# Fitting a minibinder to a bacterial acetyltransferase

A tryptophan stands out on a beta strand of the target, a bacterial acetyltransferase (GNAT) domain-containing protein. An 87-residue minibinder pairs its fourth strand with that strand, while its two helices touch the surface on either side. Every structure and outcome here is computed rather than measured, with binding assessed from models of the complex.

Target sequence: MLDAASLCITAWDGDRLVGVARSLTDFAYCCYLSDLAVDVDYQKDGVGRQLLEQTRESIGAECSLILLSAPEAMGYYPKVGFEQAENAFVMKRER

Starting binder: MKRYKHFKSEEGDLYILLDDEKKRLIKVYEIKGIYIVIISNPDDPEKLAERFIKRAKENGFDKLDFTYIDGDLEAKLEKLIEEEVEQ

This is the structural model for those sequences.
């Protein structure tokens, strides 16, 4: 039985944490990106793209990177290389 | 025990740390004063590390150096490990 692994990627400017990307992945088939956050003072500096690029590099070219976007970010993810999936289904949590 | 590899390029440094007791693989890039820290705990850390090293060489990190990590970076890694456990 394969166990899912956590993948945590952080970006630092000196001692200041300026970005984080947290995922669950098997490093082979799929990677679910659960959190992506960038310090507001750094949102023009490409930190988000770098976190995503390092996520992609960590999981490998044959591993799919999957997320559920916040409504405000629906325009962002296509700009950084995501395709919107038309065949996704969600069984939402009950509580 | 922890096993450590350090690779160099013209633009920065790459560190790979295997923590055998916790089955963790930590990868750290230090480029132009920015640290990117990747913490993962795959089922087979050695196999994943081999993939990371191959990719690192493809990206110009091809000079292996077993130098010691400085204390500030070690402290940051310890904080990140503690924060991950608290999740």
């Amino acid at each position: 039985m394969l166990d899912a692994a956590s993948l945590c990627i952080t970006a630092w400017d000196g001692d200041r944490l300026v970005g984080v990307a947290r995922s669950l992945t098997d490093f082979a088939y799929c990677c679910y990106l659960s959190d992506l956050a960038v310090d507001v003072d750094y949102q023009k500096d490409g930190v988000g793209r770098q976190l995503l690029e390092q996520t992609r590099e960590s999981i490998g070219a044959e591993c799919s990177l999957i997320l559920l976007s916040a409504p405000e970010a629906m325009g962002y993810y296509p700009k950084v290389g995501f395709e919107q999936a038309e065949n996704a289904f969600v069984m939402k949590r009950e509580r | 025990m922890k096993r450590y590899k350090h690779f160099k390029s013209e633009e920065g440094d790459l560190y790979i740390l295997l923590d055998d007791e916790k089955k963790r693989l930590i990868k750290v890039y230090e480029i132009k004063g920015i640290y990117i820290v990747i913490i993962s705990n795959p089922d087979d850390p050695e196999k994943l590390a081999e993939r990371f090293i191959k990719r690192a060489k493809e990206n110009g990190f091809d000079k292996l150096d077993f130098t010691y990590i400085d204390g500030d970076l070690e402290a940051k890694l310890e904080k990140l490990i503690e924060e991950e456990v608290e999740q």

Each trial mutates the current lead, meaning the best binder so far.

## Trial 1: Ser40 to Phe

Q: Binder Ser40, on strand 4, rests against target Phe27. What does Phe do here?

A: It ranks about the same and is not kept. Phe40 also reaches target Ser58, but neighboring hydrogen bonds to the backbone of target Cys8 and Ser6 disappear, perhaps cancelling the gain.

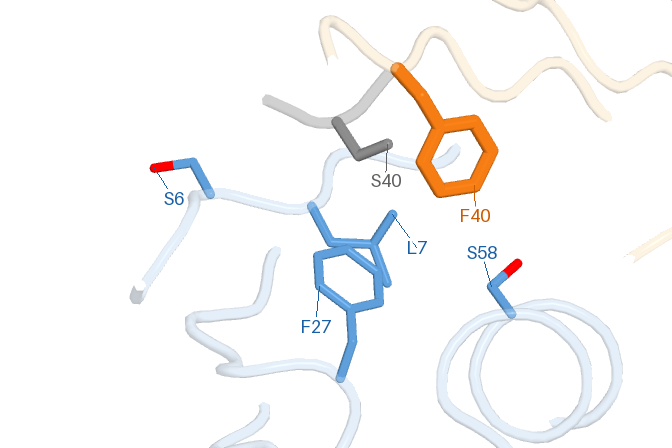
Ser40 to Phe, with the old side chain gray, the new one orange, and target residues including Phe27 and Ser58 blue. Here and below, any dashes link polar atoms that lie close in one sampled model; some don't hold up in repeat predictions, and the text doesn't count them.

## Trial 2: Ile38 to Leu

Q: On strand 4, binder Ile38 touches target Ile9. How does its isomer Leu compare?

A: The two are about level in silico, so Ile stays. Leu38 touches target Leu7 as well as Ile9, and either hydrophobic shape seems to fit.

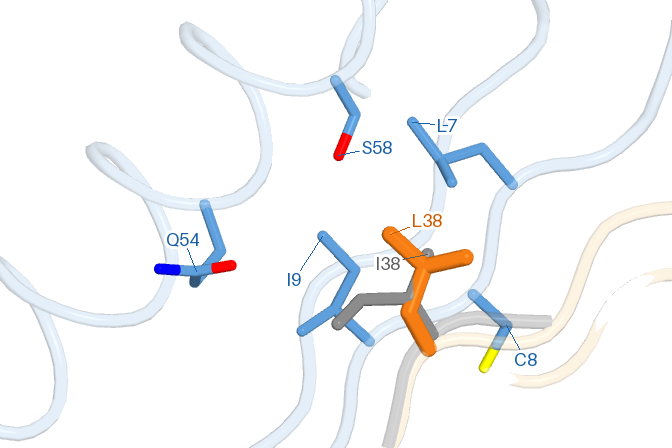
Ile38 to Leu, beside target Leu7, Cys8 and Ile9.

## Trial 3: Asn59 to Tyr

Q: Binder Asn59, in helix 1, only grazes target Glu57. What happens with Tyr?

A: The variant ranks worse and is dropped. It cannot be placed reliably on the target, so no contacts are available to explain why.

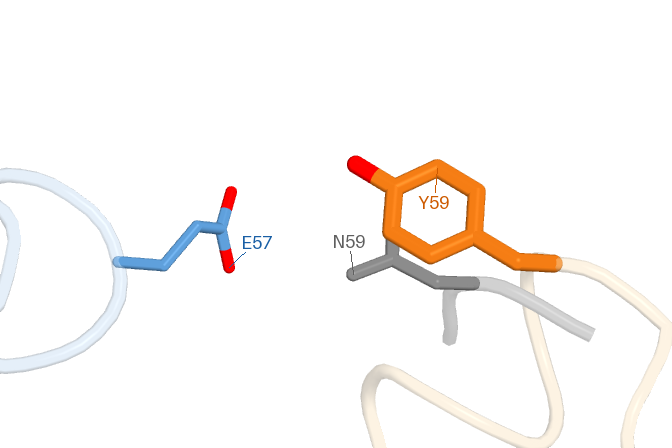
Asn59 to Tyr, near target Glu57.

## Trial 4: Glu84 to Ser

Q: Binder Glu84, in helix 2, lies against target Cys8. How does Ser fare?

A: It outperforms the starting design by a wide margin in silico and becomes the current lead. Ser84 hydrogen-bonds to target Thr10 and Trp12, while binder Lys79, Glu83 and Gln87 gain contacts with target Asp15, Trp12 and Thr10, respectively. Replacing a long, charged side chain with a small hydroxyl-bearing one probably lets the helix settle closer.

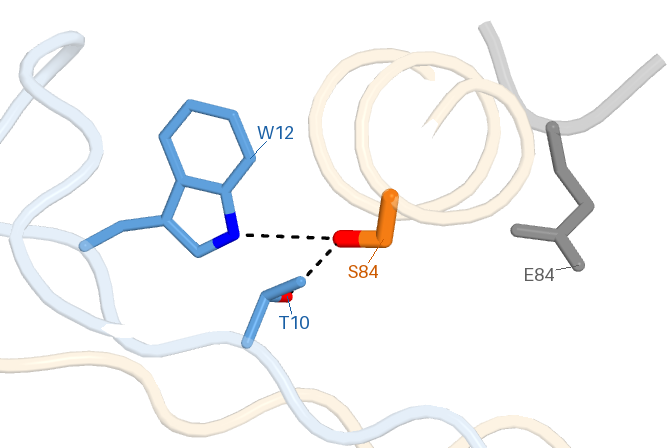
Glu84 to Ser, with target Thr10 and Trp12 and the old binder overlaid on the new pose.

## Trial 5: Ser40 to Phe

Q: With Ser84 in place, binder Ser40 still touches target Phe27. What does Phe do in this setting?

A: Again the ranking hardly moves, and Ser40 stays. The ring reaches target Ser58, but the hydrogen bonds to target Cys8 and Ser6 are lost as before, suggesting that bulk loosens this end of the strand pairing.

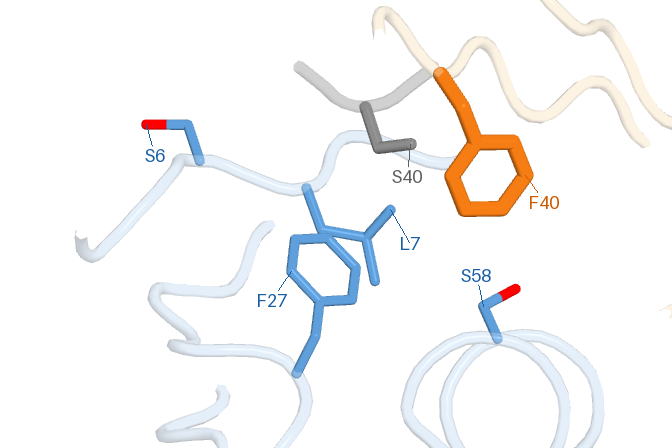
Ser40 to Phe, among target Ser6, Leu7, Phe27 and Ser58.

## Trial 6: Ile34 to Lys and Glu83 to Met

Q: Binder Ile34, on strand 4, touches target Asp13, and binder Glu83, in helix 2, touches target Trp12. What if they become Lys and Met?

A: The pair ranks better, and both join the current lead. Lys34 forms a salt bridge with target Asp13, and Met83 offers the tryptophan a nonpolar neighbor. Binder Gly33 also gains a backbone hydrogen bond to target Gly14. Both mutations make chemical sense, but their contributions cannot be separated.

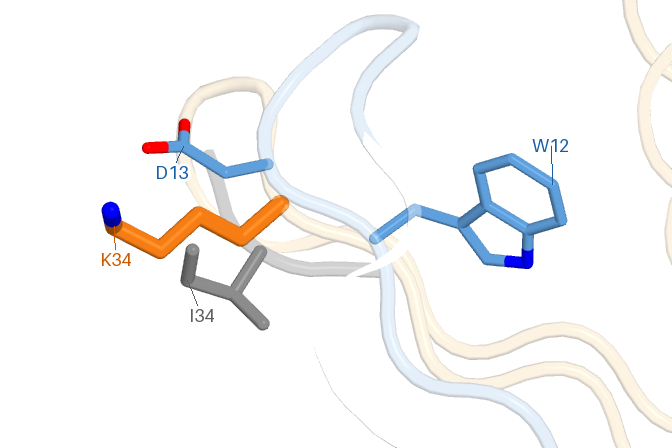
Ile34 to Lys, beside target Trp12 and Asp13.

## Trial 7: Tyr35 to Phe and Ile36 to Arg

Q: On strand 4, binder Tyr35 leans on target Trp12 and pairs with its backbone, while binder Ile36 touches target Ala11 and Gln54. How do Phe35 and Arg36 compare?

A: They rank far worse and are discarded, with no dependable model of the complex. Putting a charge in place of a packed hydrophobic residue may disrupt the fit, though the missing tyrosine hydroxyl could also matter.

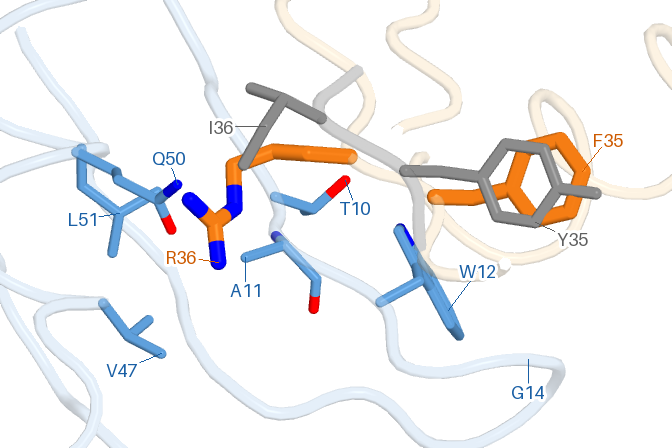
Tyr35 to Phe and Ile36 to Arg, overlaid on the earlier pose near target Ala11, Trp12 and Gln50.

## Trial 8: Tyr29 to Lys

Q: Binder Tyr29, on strand 3, sits against Gln54 in a target helix. What follows from a change to Lys?

A: The variant underperforms heavily in silico, so Tyr stays. Lys29 touches target Gln50 instead, and binder residues 40 to 42 lose contacts with target Phe27 and Ser6. The broad ring may help set the angle of the whole binder.

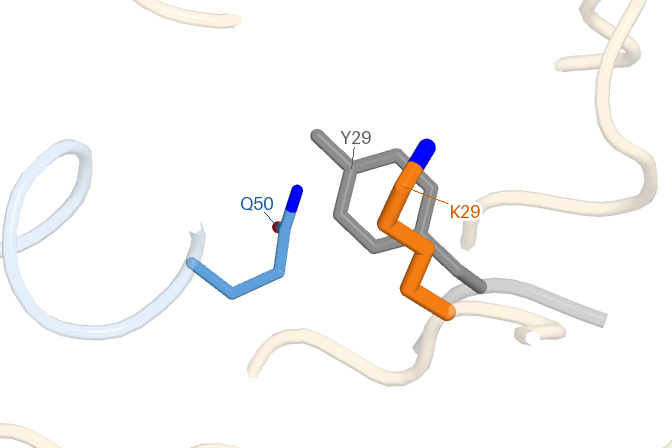
Tyr29 to Lys, near target Gln50, with the old binder overlaid on the new pose.

## Trial 9: Ile36 to Val and Arg51 to Lys

Q: Binder Ile36 touches target Ala11 and Gln54, and Arg51, in binder helix 1, hydrogen-bonds to the backbone of target Phe27 and Ser58. What do Val36 and Lys51 do?

A: Together they rank worse, and neither is kept. Val36 touches target Gln50 instead, and Lys51 finds no lasting partner. Either the shorter reach of Val or the loss of arginine's forked hydrogen-bonding group could be responsible.

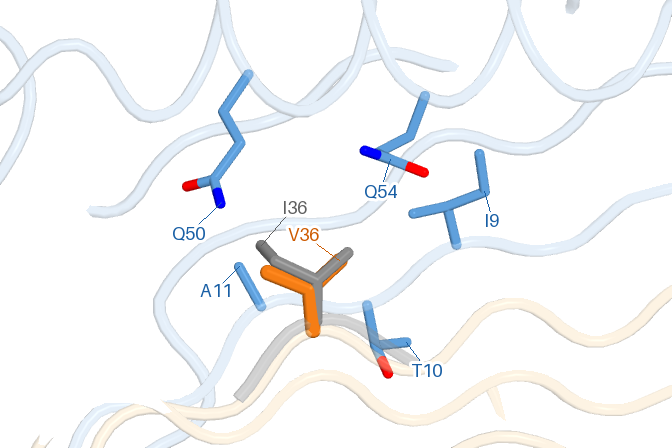
Ile36 to Val, near target Ala11, Gln50 and Gln54.

## Trial 10: Val37 to Phe

Q: Binder Val37, midway along strand 4, shares a backbone hydrogen bond with target Thr10. How does Phe fare?

A: It ranks far worse and is rejected. Phe37 keeps that bond and touches target Trp12, but binder Gln87 loses contact with Thr10. The ring may crowd the space where helix 2 meets the target.

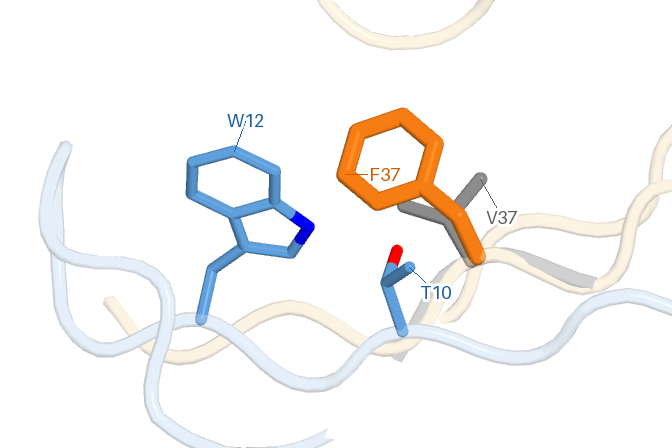
Val37 to Phe, beside target Thr10 and Trp12.

## Trial 11: Met83 to Tyr

Q: In helix 2, binder Met83 rests on target Trp12. What changes with an aromatic Tyr?

A: The result is roughly a tie in silico, and Met stays. Tyr83 also touches the tryptophan, but binder Ser84 loses its hydrogen bond to it, so the ring appears to bring no net benefit.

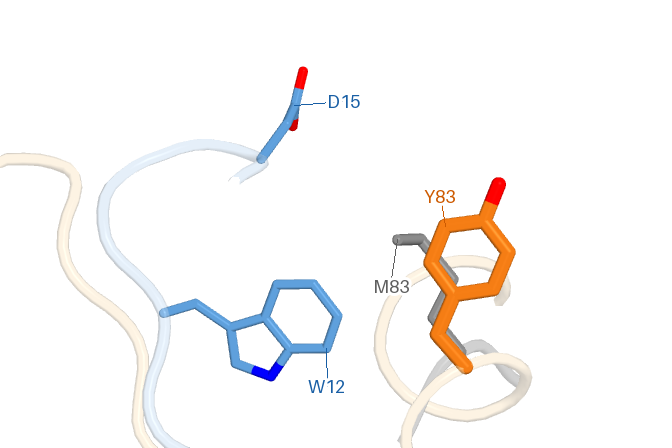
Met83 to Tyr, near target Trp12 and Asp15.

## Trial 12: Lys34 to Phe and Ser84 to Glu

Q: Binder Lys34 forms a salt bridge with target Asp13, and binder Ser84 hydrogen-bonds to target Thr10 and Trp12. What happens with Phe34 and Glu84?

A: This pair greatly underperforms the current lead in silico and is dropped. Phe34 touches target Asp13, Val18, Tyr42 and Val47, but the salt bridge and the serine's hydrogen bonds are gone, as is backbone pairing with target Gly14 and Ser6. Trial 4 makes Glu84 a likely contributor, while the effect of Phe34 alone is unknown.

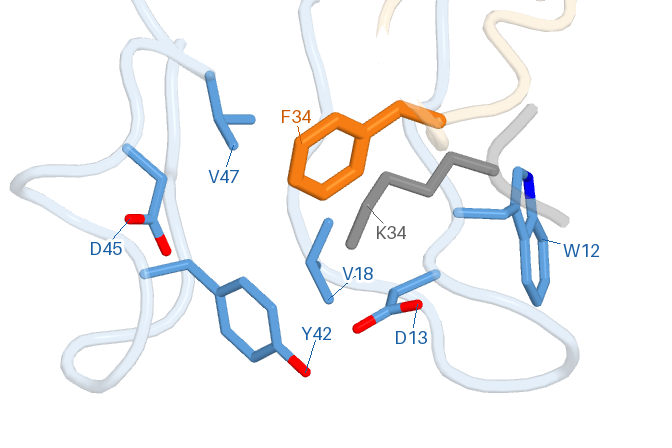
Lys34 to Phe, among target Asp13, Val18, Tyr42 and Val47.

## Trial 13: Tyr35 to Asn

Q: Binder Tyr35 meets target Trp12 through both packing and a backbone hydrogen bond. How does Asn compare?

A: Asn ranks far worse, so Tyr remains. No convincing bound arrangement emerges. Asn lacks the aromatic surface and is a poor strand former, and either shortcoming could undermine the pairing.

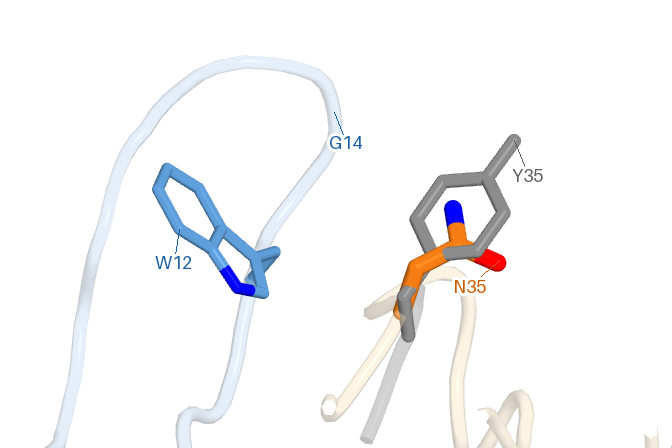
Tyr35 to Asn, overlaid on the earlier pose beside target Trp12 and Gly14.

## Trial 14: Val37 to Lys

Q: Binder Val37 pairs with the backbone of target Thr10. What does Lys do in its place?

A: It underperforms by a large margin in silico and is discarded. The binder's placement becomes uncertain. As with Phe, the side chain may be too large for this spot, and Lys adds a charge that would be costly to bury.

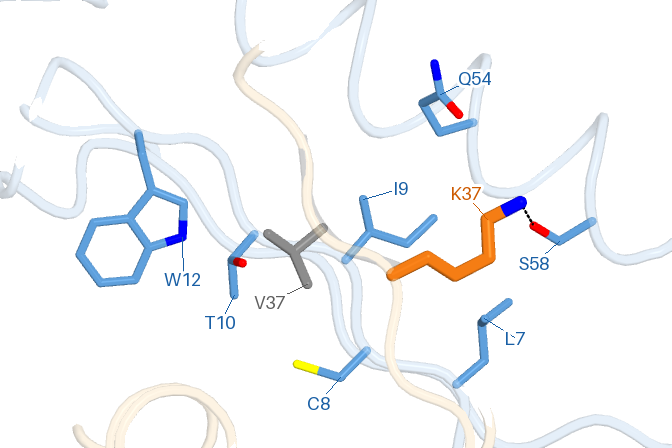
Val37 to Lys, near target Cys8, Thr10 and Trp12.

## Trial 15: Lys63 to Glu

Q: Binder Lys63 sits in a loop and makes no consistent contact with the target. What comes of reversing its charge with Glu?

A: The variant ranks better and becomes the current lead. Glu63 has no regular target partner either, so contacts do not explain the gain. An effect on the binder's fold or overall charge is possible.

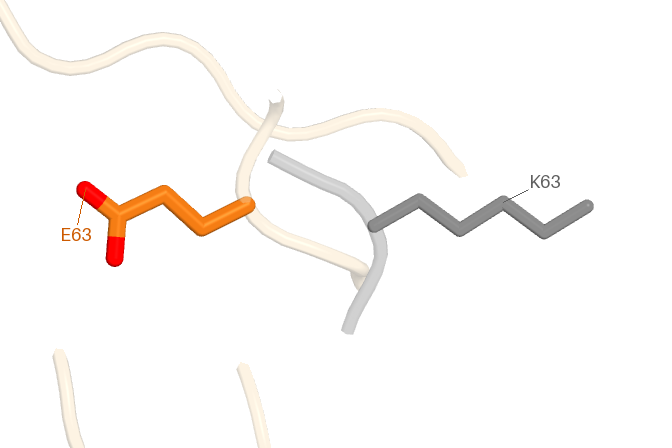
Lys63 to Glu, with the old binder overlaid on the new pose and no target residue close enough to draw.

## Trial 16: Val37 to Ile and Asp43 to Asn

Q: Binder Val37 pairs with target Thr10, while Asp43, in a binder loop, has no stable target contact. How do Ile37 and Asn43 fare?

A: They rank about level with the current lead and are not adopted. Ile37 keeps the backbone bond and touches target Trp12, Asn43 brushes target Asp3, and binder Gln87 loses contact with target Thr10. Being compact and branched like Val, Ile seems easier to accommodate than Phe or Lys.

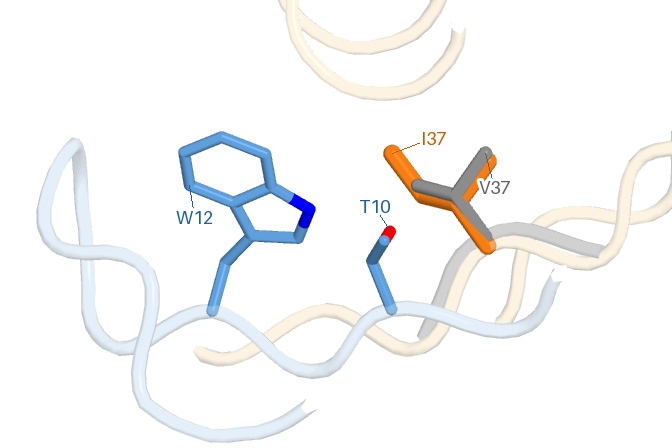
Val37 to Ile, beside target Thr10 and Trp12.

## Trial 17: Phe52 to His

Q: Binder Phe52, in helix 1, lies against target Ser58. What does His change?

A: The ranking is essentially unchanged, and Phe stays. His52 keeps the contact and adds a hydrogen bond to that serine's backbone, but binder Arg55 and Asn59 lose contacts with target Glu57. These shifts plausibly offset each other.

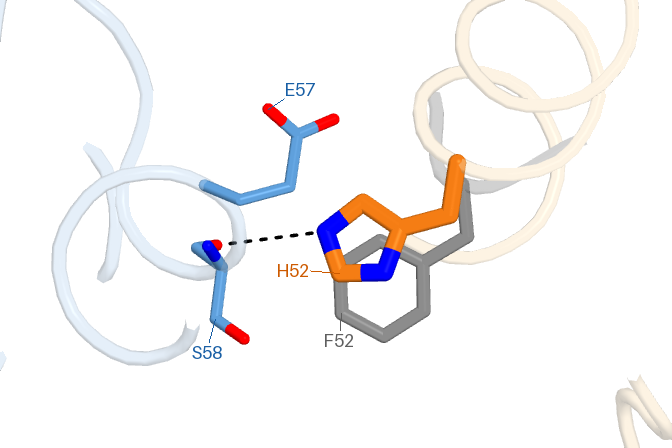
Phe52 to His, near target Glu57 and Ser58.

## Trial 18: Asn41 to His

Q: Binder Asn41, in the loop after strand 4, touches target Asp3 and pairs with the backbone of target Ser6. How does His compare?

A: It performs much the same in silico and is not kept. His41 loses the Asp3 contact but retains the backbone bond, which probably depends little on which of these side chains is present.

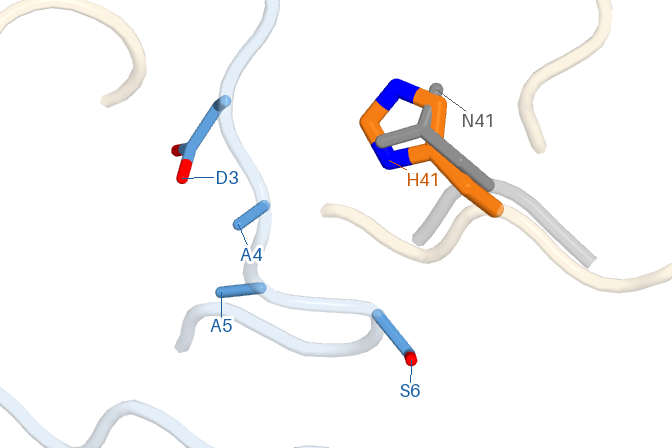
Asn41 to His, beside target Asp3, Ala4, Ala5 and Ser6.

## Trial 19: Lys27 to Gln

Q: Binder Lys27, on strand 3, skims target Gln54, Glu57 and Ser58. What happens with Gln?

A: The variant ranks about the same, so Lys stays. Gln27 makes no persistent target contact, and some nearby packing against target Gln54 and Glu57 is lost. A new hydrogen bond from binder Asn41 to the backbone of target Ala5 may compensate.

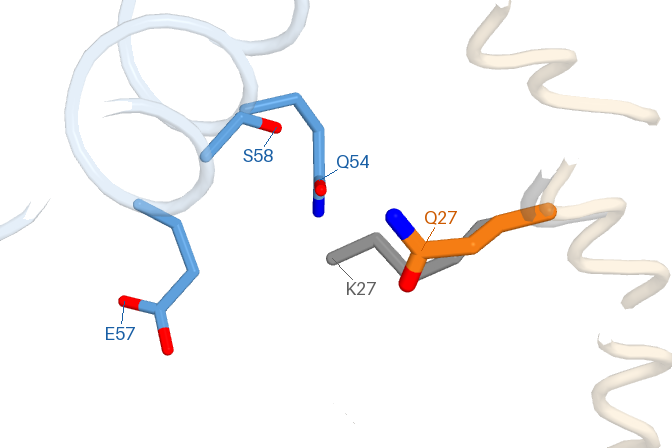
Lys27 to Gln, near target Gln54, Glu57 and Ser58.

## The resulting design

The best design overall comes from trial 15 and ranks far better than the start, with a confidently predicted interface. It carries Ile34 to Lys, Lys63 to Glu, Glu83 to Met and Glu84 to Ser.

Final binder: MKRYKHFKSEEGDLYILLDDEKKRLIKVYEIKGKYIVIISNPDDPEKLAERFIKRAKENGFDELDFTYIDGDLEAKLEKLIEMSVEQ

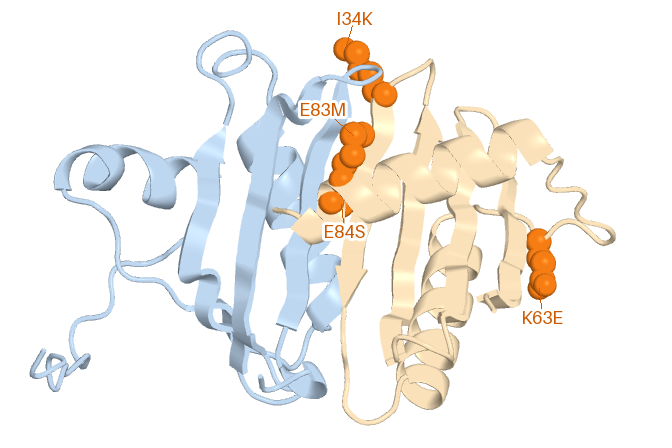
The final complex, with the target pale blue, the binder pale orange and the mutated side chains as orange spheres.

## What this target wants from a binder

The predictions favor backbone pairing that joins binder residues 33, 35, 37, 39 and 41 to target Gly14, Trp12, Thr10, Cys8 and Ser6. Along this stretch of the binder, they favor Tyr at 35, Val or Ile at 37, and Ile or Leu at 38. Ile is the safest choice at 36, although its replacements appear only in paired mutations.

Around target Thr10 and Trp12, the clearest preference is for a small hydrogen-bonding Ser at binder position 84. Binder Met83, against the tryptophan, and Lys34, beside target Asp13, are favored as a pair, though the final model shows Lys34 in contact without a salt bridge. Elsewhere, the models support keeping binder Tyr29 against target Gln54 and, less certainly, binder Arg51 near the backbone of target Phe27. Binder Glu63 is favored for reasons the interface does not reveal.

The binder substitutions to avoid, according to the predictions, are Phe or Lys at 37, Asn at 35, Lys at 29, Tyr at 59 and Glu at 84. Larger side chains that add contacts at the expense of existing hydrogen bonds bring no predicted gain in binding.